# Side-chain swaps in a minibinder against UPF0122 protein CA_C1753

The target was UPF0122 protein CA_C1753 from Clostridiaceae, or possibly one domain of it. Its site was mostly helical and combined nonpolar side chains, small hydroxyl-bearing residues and a run of aspartates.

Target sequence: MEERIYLSMLLSTYGSLLTEKQVNVMRLYYDDDLSMPEIAELNNTTRQAIHDLIKRCHKMLLNYENKLKLVEKYKRNEDIKKDIKDKLYILKDKIQDKDNVQLIDEIEKDINSFSI

Starting binder, 79 residues: SEAERAVREARREYEAALRRKKELQEEYQAVEAAGDEGAEERLAEISKKQMVANSKLRKRVIEFQLAKQALREEKRRNS

In silico complex, binder last:
Amino acid sequence: MEERIYLSMLLSTYGSLLTEKQVNVMRLYYDDDLSMPEIAELNNTTRQAIHDLIKRCHKMLLNYENKLKLVEKYKRNEDIKKDIKDKLYILKDKIQDKDNVQLIDEIEKDINSFSI
Amino acid sequence: SEAERAVREARREYEAALRRKKELQEEYQAVEAAGDEGAEERLAEISKKQMVANSKLRKRVIEFQLAKQALREEKRRNS
């Protein structure tokens, strides 16, 4: 996974554990793709202060994930769901019985609704 | 462009998922603070909705960031 995408997931997962200012700056950086000088201008501060804030927030988010593993669990569950859906697709291609096709469709619906 | 439209759509979905997560958090806090009879069962129901909302948000974040990456790559090829 690209590092920028991964840190964006961490921010979305753990952002409620950061201060409002920290979240706002991090969203300007990751959501709006502003440069650190641009964010510094908006916040009436220096580029170095923004850099230090972002670096601190990265460390905090990584530490939360190290302890809670919520993103790792999400990725593992998505891999499992994909494997199941791939197998159901193969099975559905081999079955012509309407009742069994319907059952496969119901199982796929249940997998798509499964979360975490 | 089609890529630019995809980014705008993905951003809209991502921000909607953020709002939903925030709304559920606020609902949880309100029920918890009120402490009325039956609060434990209501908090459990809200927690189940929070699990769904958090999973959806993670999916939307990936889609949004991938859409932005695709737009950056399109612009690089066309420059």

The binder met the site with two helices, the second supplying most of the interface. All structures and binding changes described here were predicted by computation, and none was measured.

## Gln65Tyr

Gln65Tyr, in the binder's second helix, was predicted to be very harmful. Gln65 had rested against target Ile5 and Ser8 and formed hydrogen bonds to Ser8 and the backbone of target Tyr30. With tyrosine, the binder could not be placed reliably, perhaps because the ring could not reproduce the amide's bonding in the same space. The starting design was kept.

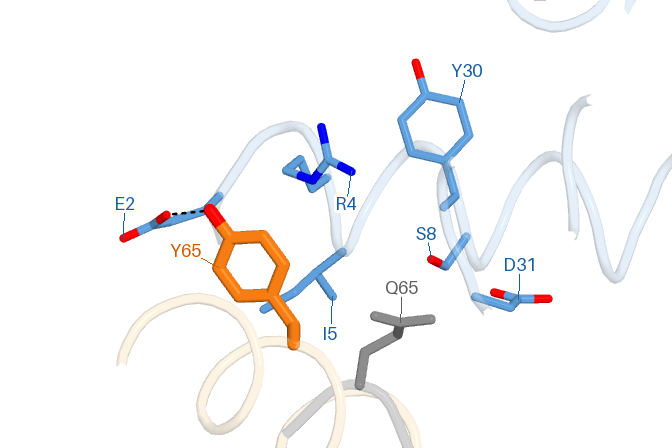
Gln65Tyr is shown near target Ile5, Ser8 and Tyr30, with the old side chain gray, the new one orange and target residues blue. Throughout, dashed lines are the polar contacts of just the one model drawn; some don't hold up in repeat predictions, and the text doesn't count them.

## Gln69Met

Gln69Met gave a predicted gain. The glutamine, a turn further along the second helix, had only grazed target Glu2 and Ile5, whereas methionine settled against both. Its flexible, nonpolar chain probably made a better partner for the isoleucine. This variant became the best design so far.

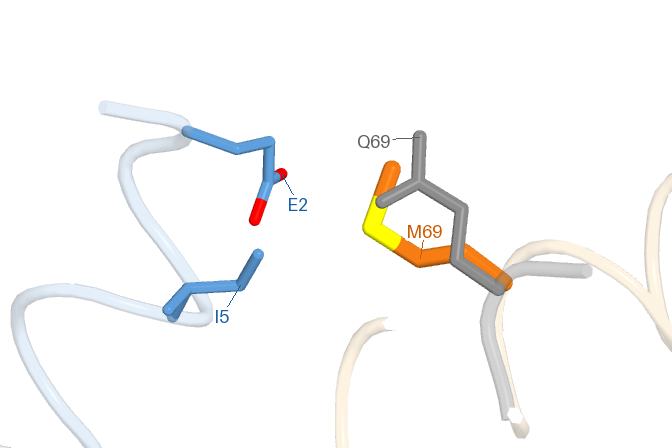
Gln69Met is shown with target Glu2 and Ile5.

## Gln65Phe

Gln65Phe brought a large predicted loss and was not retained. No dependable binding arrangement emerged. Phenylalanine has no side-chain group able to replace the glutamine's hydrogen bonds to target Ser8 and Tyr30, and it may also have been too bulky.

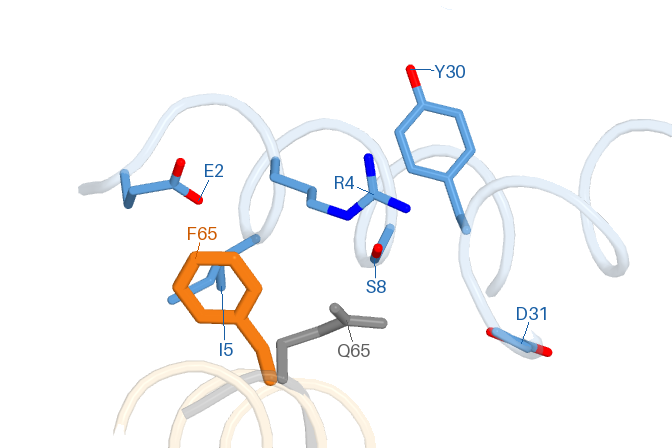
Gln65Phe is overlaid on the earlier design's pose, near target Ile5, Ser8 and Tyr30.

## Arg11Lys + Arg58Phe

Arg11Lys + Arg58Phe was predicted to be harmful and was dropped. On the first helix, Lys11 preserved the salt bridge to target Asp32 without the arginine's closeness to the like-charged target Arg27. On the second, Arg58 had lain against target Met9 and Tyr74 and hydrogen-bonded to target Thr13. Phe58 touched these residues and target Val71 but made no hydrogen bond. Elsewhere, binder Glu15 lost its salt bridge to target Arg27, and binder Met69 left target Ile5. The loss could not be assigned to either swap alone.

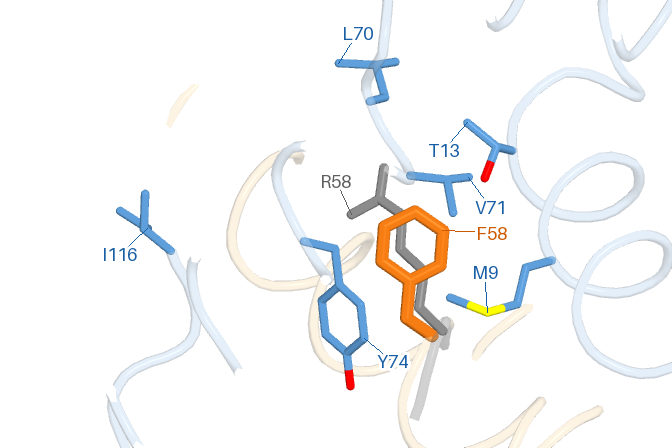
Arg58Phe is shown with target Met9, Thr13, Val71 and Tyr74.

## Glu13Leu

Glu13Leu was predicted to be harmless, leaving binding about the same. Neither side chain at this first-helix position made lasting contact with the target, which probably explains why removing the charge mattered so little. The swap was not carried forward.

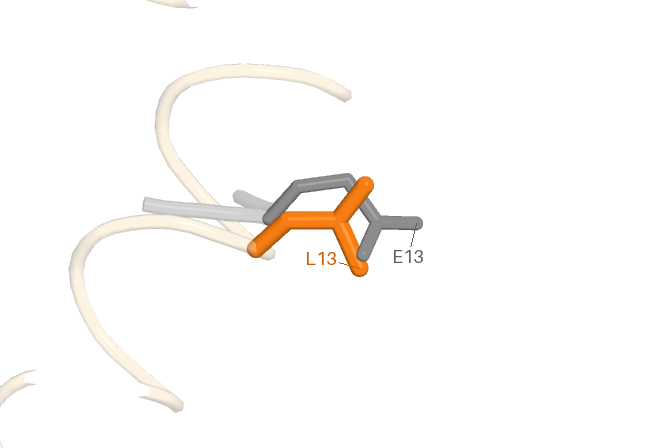
Glu13Leu is shown with no target residue near enough to be drawn.

## Arg11Trp + Phe64Arg

A large predicted loss followed Arg11Trp + Phe64Arg. Binder Arg11 had paired with target Asp32, and Phe64 on the second helix had leaned against target Asp31. Tryptophan cannot form that salt bridge, and although arginine might seem suited to an acidic patch, the variant had no trustworthy modelled placement. The effects of the swaps could not be separated, and both were discarded.

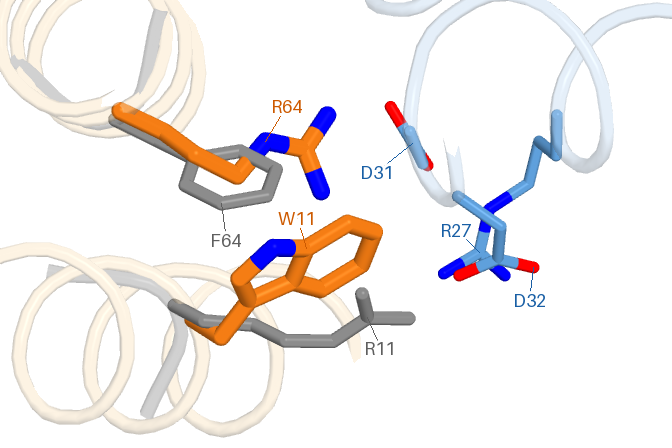
Arg11Trp + Phe64Arg is overlaid on the earlier design's pose, beside target Arg27, Asp31 and Asp32.

## Arg58Leu + Val61Thr

Arg58Leu + Val61Thr, both in the second helix, produced a large predicted gain. Leu58 kept the arginine's contacts with target Met9 and Tyr74 but gave up the hydrogen bond to target Thr13. Thr61, close to valine in shape, stayed against target Ser8 and Met9 and added a hydrogen bond to target Ser12. Binder Ser55 also came to touch target Tyr74, while the salt bridge from binder Glu15 to target Arg27 disappeared.

Leucine may have suited its nonpolar neighbours better than a charged group, and threonine may have added a bond without disturbing the fit, but neither was tested alone. The pair joined Met69 in the best design so far.

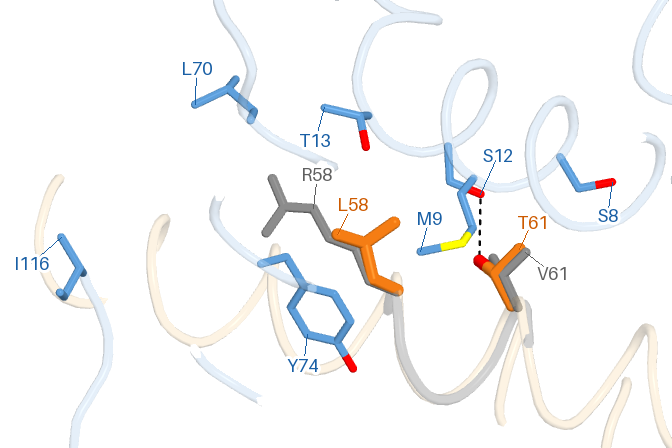
Arg58Leu + Val61Thr is shown with target Ser8, Met9, Ser12, Thr13 and Tyr74.

## Gln65Ala + Met69Phe

Gln65Ala + Met69Phe was predicted to be very harmful. Alanine removed the amide that had bonded to target Ser8 and Tyr30, and a rigid ring replaced the methionine lying on target Ile5. The binder's position became uncertain, and the pair was rejected. The result resembled those of the earlier swaps of Gln65, although Phe69 may have contributed.

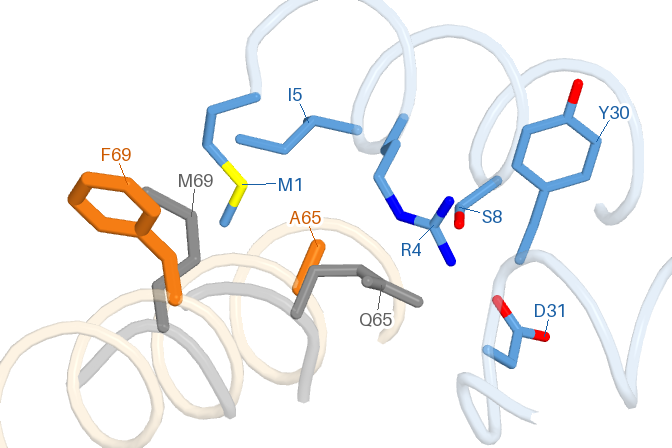
Gln65Ala + Met69Phe is shown with target Met1, Ile5, Ser8 and Tyr30.

## Tyr14Thr

Tyr14Thr led to a predicted loss. From the first helix, tyrosine had lain against target Asp31 and hydrogen-bonded to it and to target Arg27. Threonine made no persistent contact, and binder Leu18 also parted from target Arg27. Threonine has a hydroxyl too, but was probably too short to deliver it across the gap. The binder kept Tyr14.

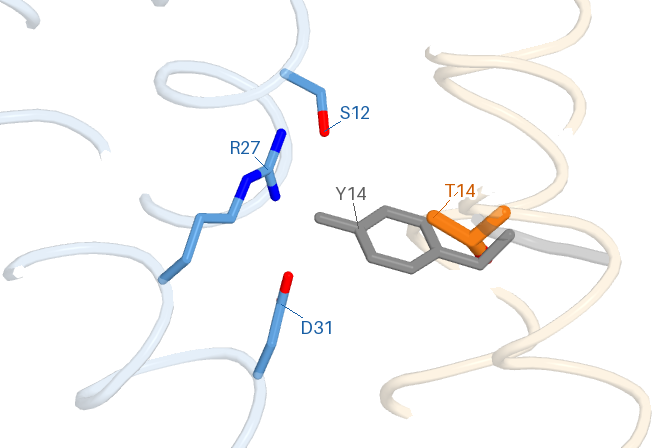
Tyr14Thr is shown with target Ser12, Arg27 and Asp31.

## Lys68Asn + Met69Ile

With Lys68Asn + Met69Ile, the predicted loss was large. Lys68, on the second helix, had hydrogen-bonded to the backbone of target Tyr30 and Asp31 and lain against target Asp33 in a salt bridge. Binder Met69 had touched target Ile5. The variant could not be positioned with confidence and was set aside. A short, neutral asparagine plausibly failed to replace the lysine, though the isoleucine's share was unknown.

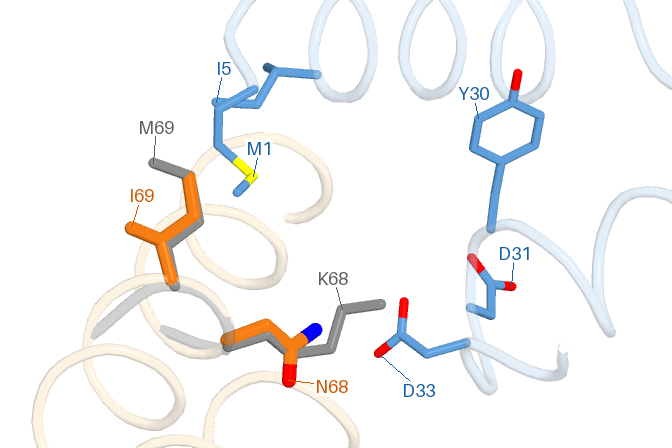
Lys68Asn + Met69Ile is overlaid on the earlier design's pose, near target Ile5, Tyr30, Asp31 and Asp33.

## Ser55Asn

Ser55Asn made essentially no predicted difference. Serine and asparagine both rested on target Tyr74 from the second helix, so the larger polar group apparently added nothing. The best design so far retained serine.

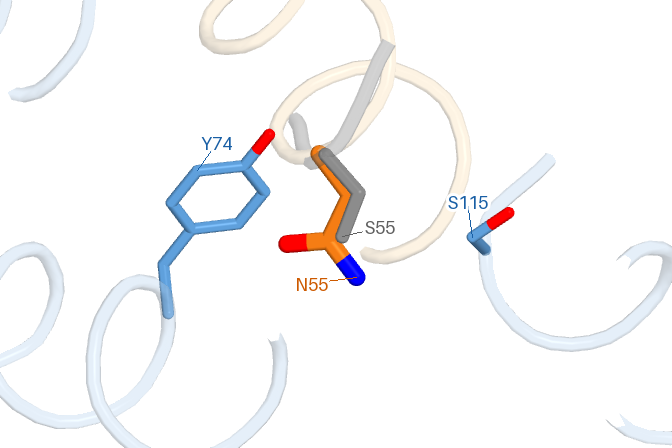
Ser55Asn is shown with target Tyr74 and Ser115.

## Arg11Lys + Lys68Leu

Arg11Lys + Lys68Leu was predicted to be strongly harmful and was not adopted. No reliable complex was obtained. Lysine at binder position 11 had earlier maintained the salt bridge to target Asp32, whereas leucine could supply none of Lys68's polar bonds to target Tyr30, Asp31 and Asp33. That made Lys68Leu the likelier cause, without isolating it.

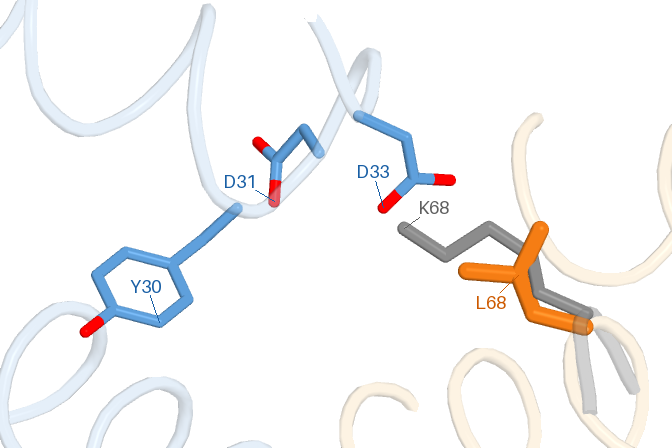
Lys68Leu is overlaid on the earlier design's pose, beside target Tyr30, Asp31 and Asp33.

## Lys68Tyr

Lys68Tyr on its own caused a large predicted loss and left the binding geometry unresolved. This swap showed that binder position 68 was sensitive in itself. Tyrosine's bulky, neutral ring was presumably a poor substitute for a flexible, charged chain that reached both target Asp33 and the nearby backbone. Lysine stayed.

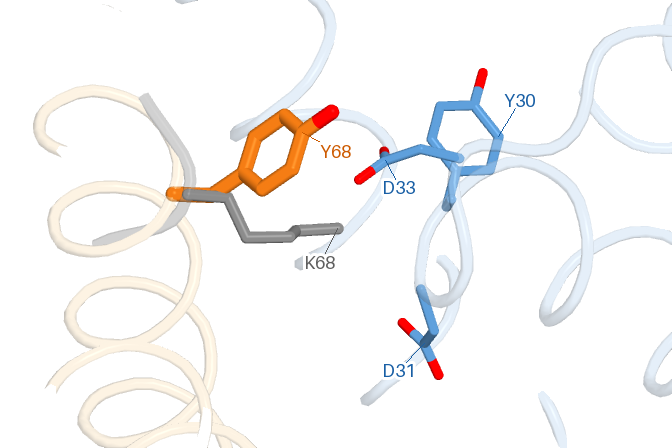
Lys68Tyr is overlaid on the earlier design's pose, with target Tyr30, Asp31 and Asp33.

## Lys59Glu + Lys68His

Lys59Glu + Lys68His was predicted to be very harmful. Position 59, on the binder's second helix, only brushed target Tyr74 before and after. His68 held a hydrogen bond to the backbone of target Asp31 but lost the lysine's interactions with target Tyr30 and Asp33. Those losses offered the simplest explanation, although the charge reversal at 59 could not be excluded. Neither swap was kept.

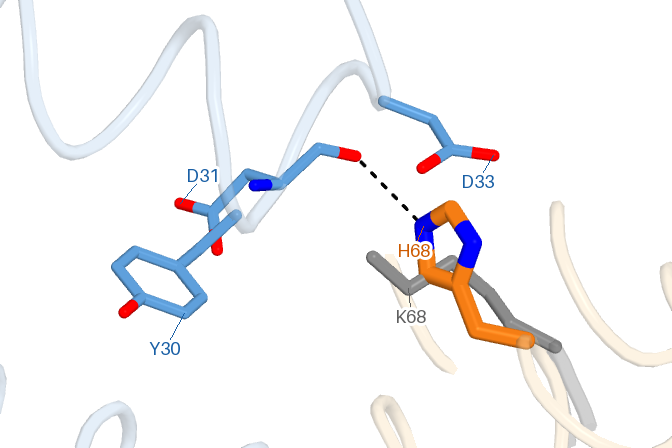
Lys68His is shown with target Tyr30, Asp31 and Asp33.

## Leu57Ile

Leu57Ile resulted in a predicted loss, so leucine remained. Both isomers sat against target Ser12 from the second helix, and binder Leu58 even gained contact with target Val71. The contacts did not explain this result.

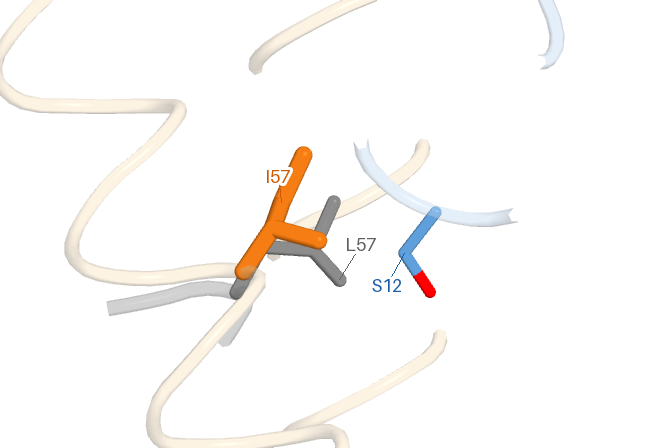
Leu57Ile is shown with target Ser12.

## Gln65Arg

For Gln65Arg, a large loss was predicted, with no credible placement of the binder. Arginine can donate hydrogen bonds, but its greater length and charge probably did not suit the space that glutamine filled among target Ile5, Ser8 and Tyr30. The best design so far was unchanged.

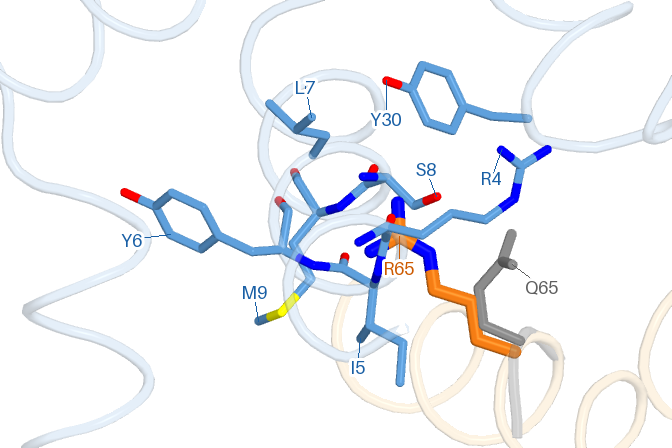
Gln65Arg is overlaid on the earlier design's pose, near target Arg4, Ile5, Ser8 and Tyr30.

## Asn54Leu

Asn54Leu was predicted to be helpful and was carried forward. Asparagine at this second-helix position had made no stable contact, whereas leucine nestled against target Thr13, Leu70 and Ile116. Binder Glu15 regained its salt bridge to target Arg27. In exchange, binder Lys21 lost its hydrogen bond to the backbone of target Ser12, and binder Met51 left target Ile116. Covering this largely nonpolar patch probably outweighed those losses.

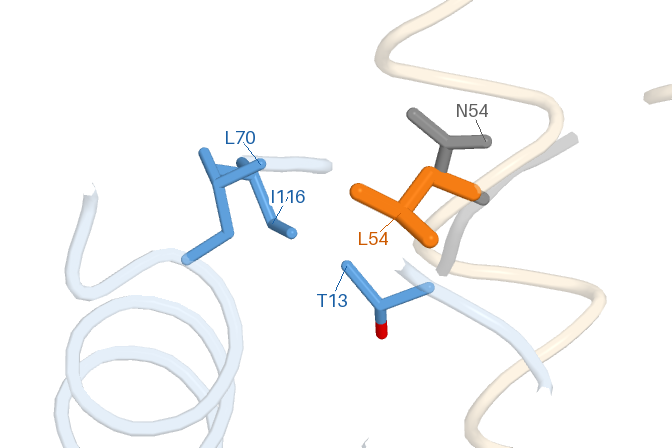
Asn54Leu is shown with target Thr13, Leu70 and Ile116.

## Asn54Leu + Arg58Leu + Val61Thr + Gln69Met

The best design overall combined these four swaps and showed a large predicted gain over the start, with a confidently modelled interface.

Final sequence: SEAERAVREARREYEAALRRKKELQEEYQAVEAAGDEGAEERLAEISKKQMVALSKLLKRTIEFQLAKMALREEKRRNS

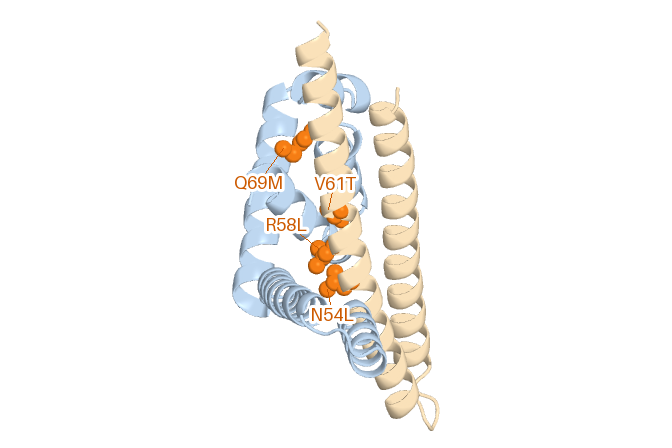
The final complex is shown with the target pale blue, the binder pale orange and the side chains that differ from the start as orange spheres.

The predictions favored keeping the binder's polar anchors: glutamine at 65 for target Ser8 and the Tyr30 backbone, lysine at 68 for target Asp33 and the adjacent backbone, and tyrosine at 14 to reach target Asp31. Around these, they favored nonaromatic, nonpolar side chains, namely leucine at 54 against target Leu70 and Ile116 and methionine at 69 against target Ile5. Leucine at 58, beside target Met9 and Tyr74, was favored jointly with threonine at 61, which bonded to target Ser12.

The predictions argued against aromatic residues or arginine at binder position 65, threonine at 14 and isoleucine at 57. Every variant lacking Gln65 or Lys68 suffered a large predicted loss, whereas the predicted gains came with those anchors intact and the packing around them changed.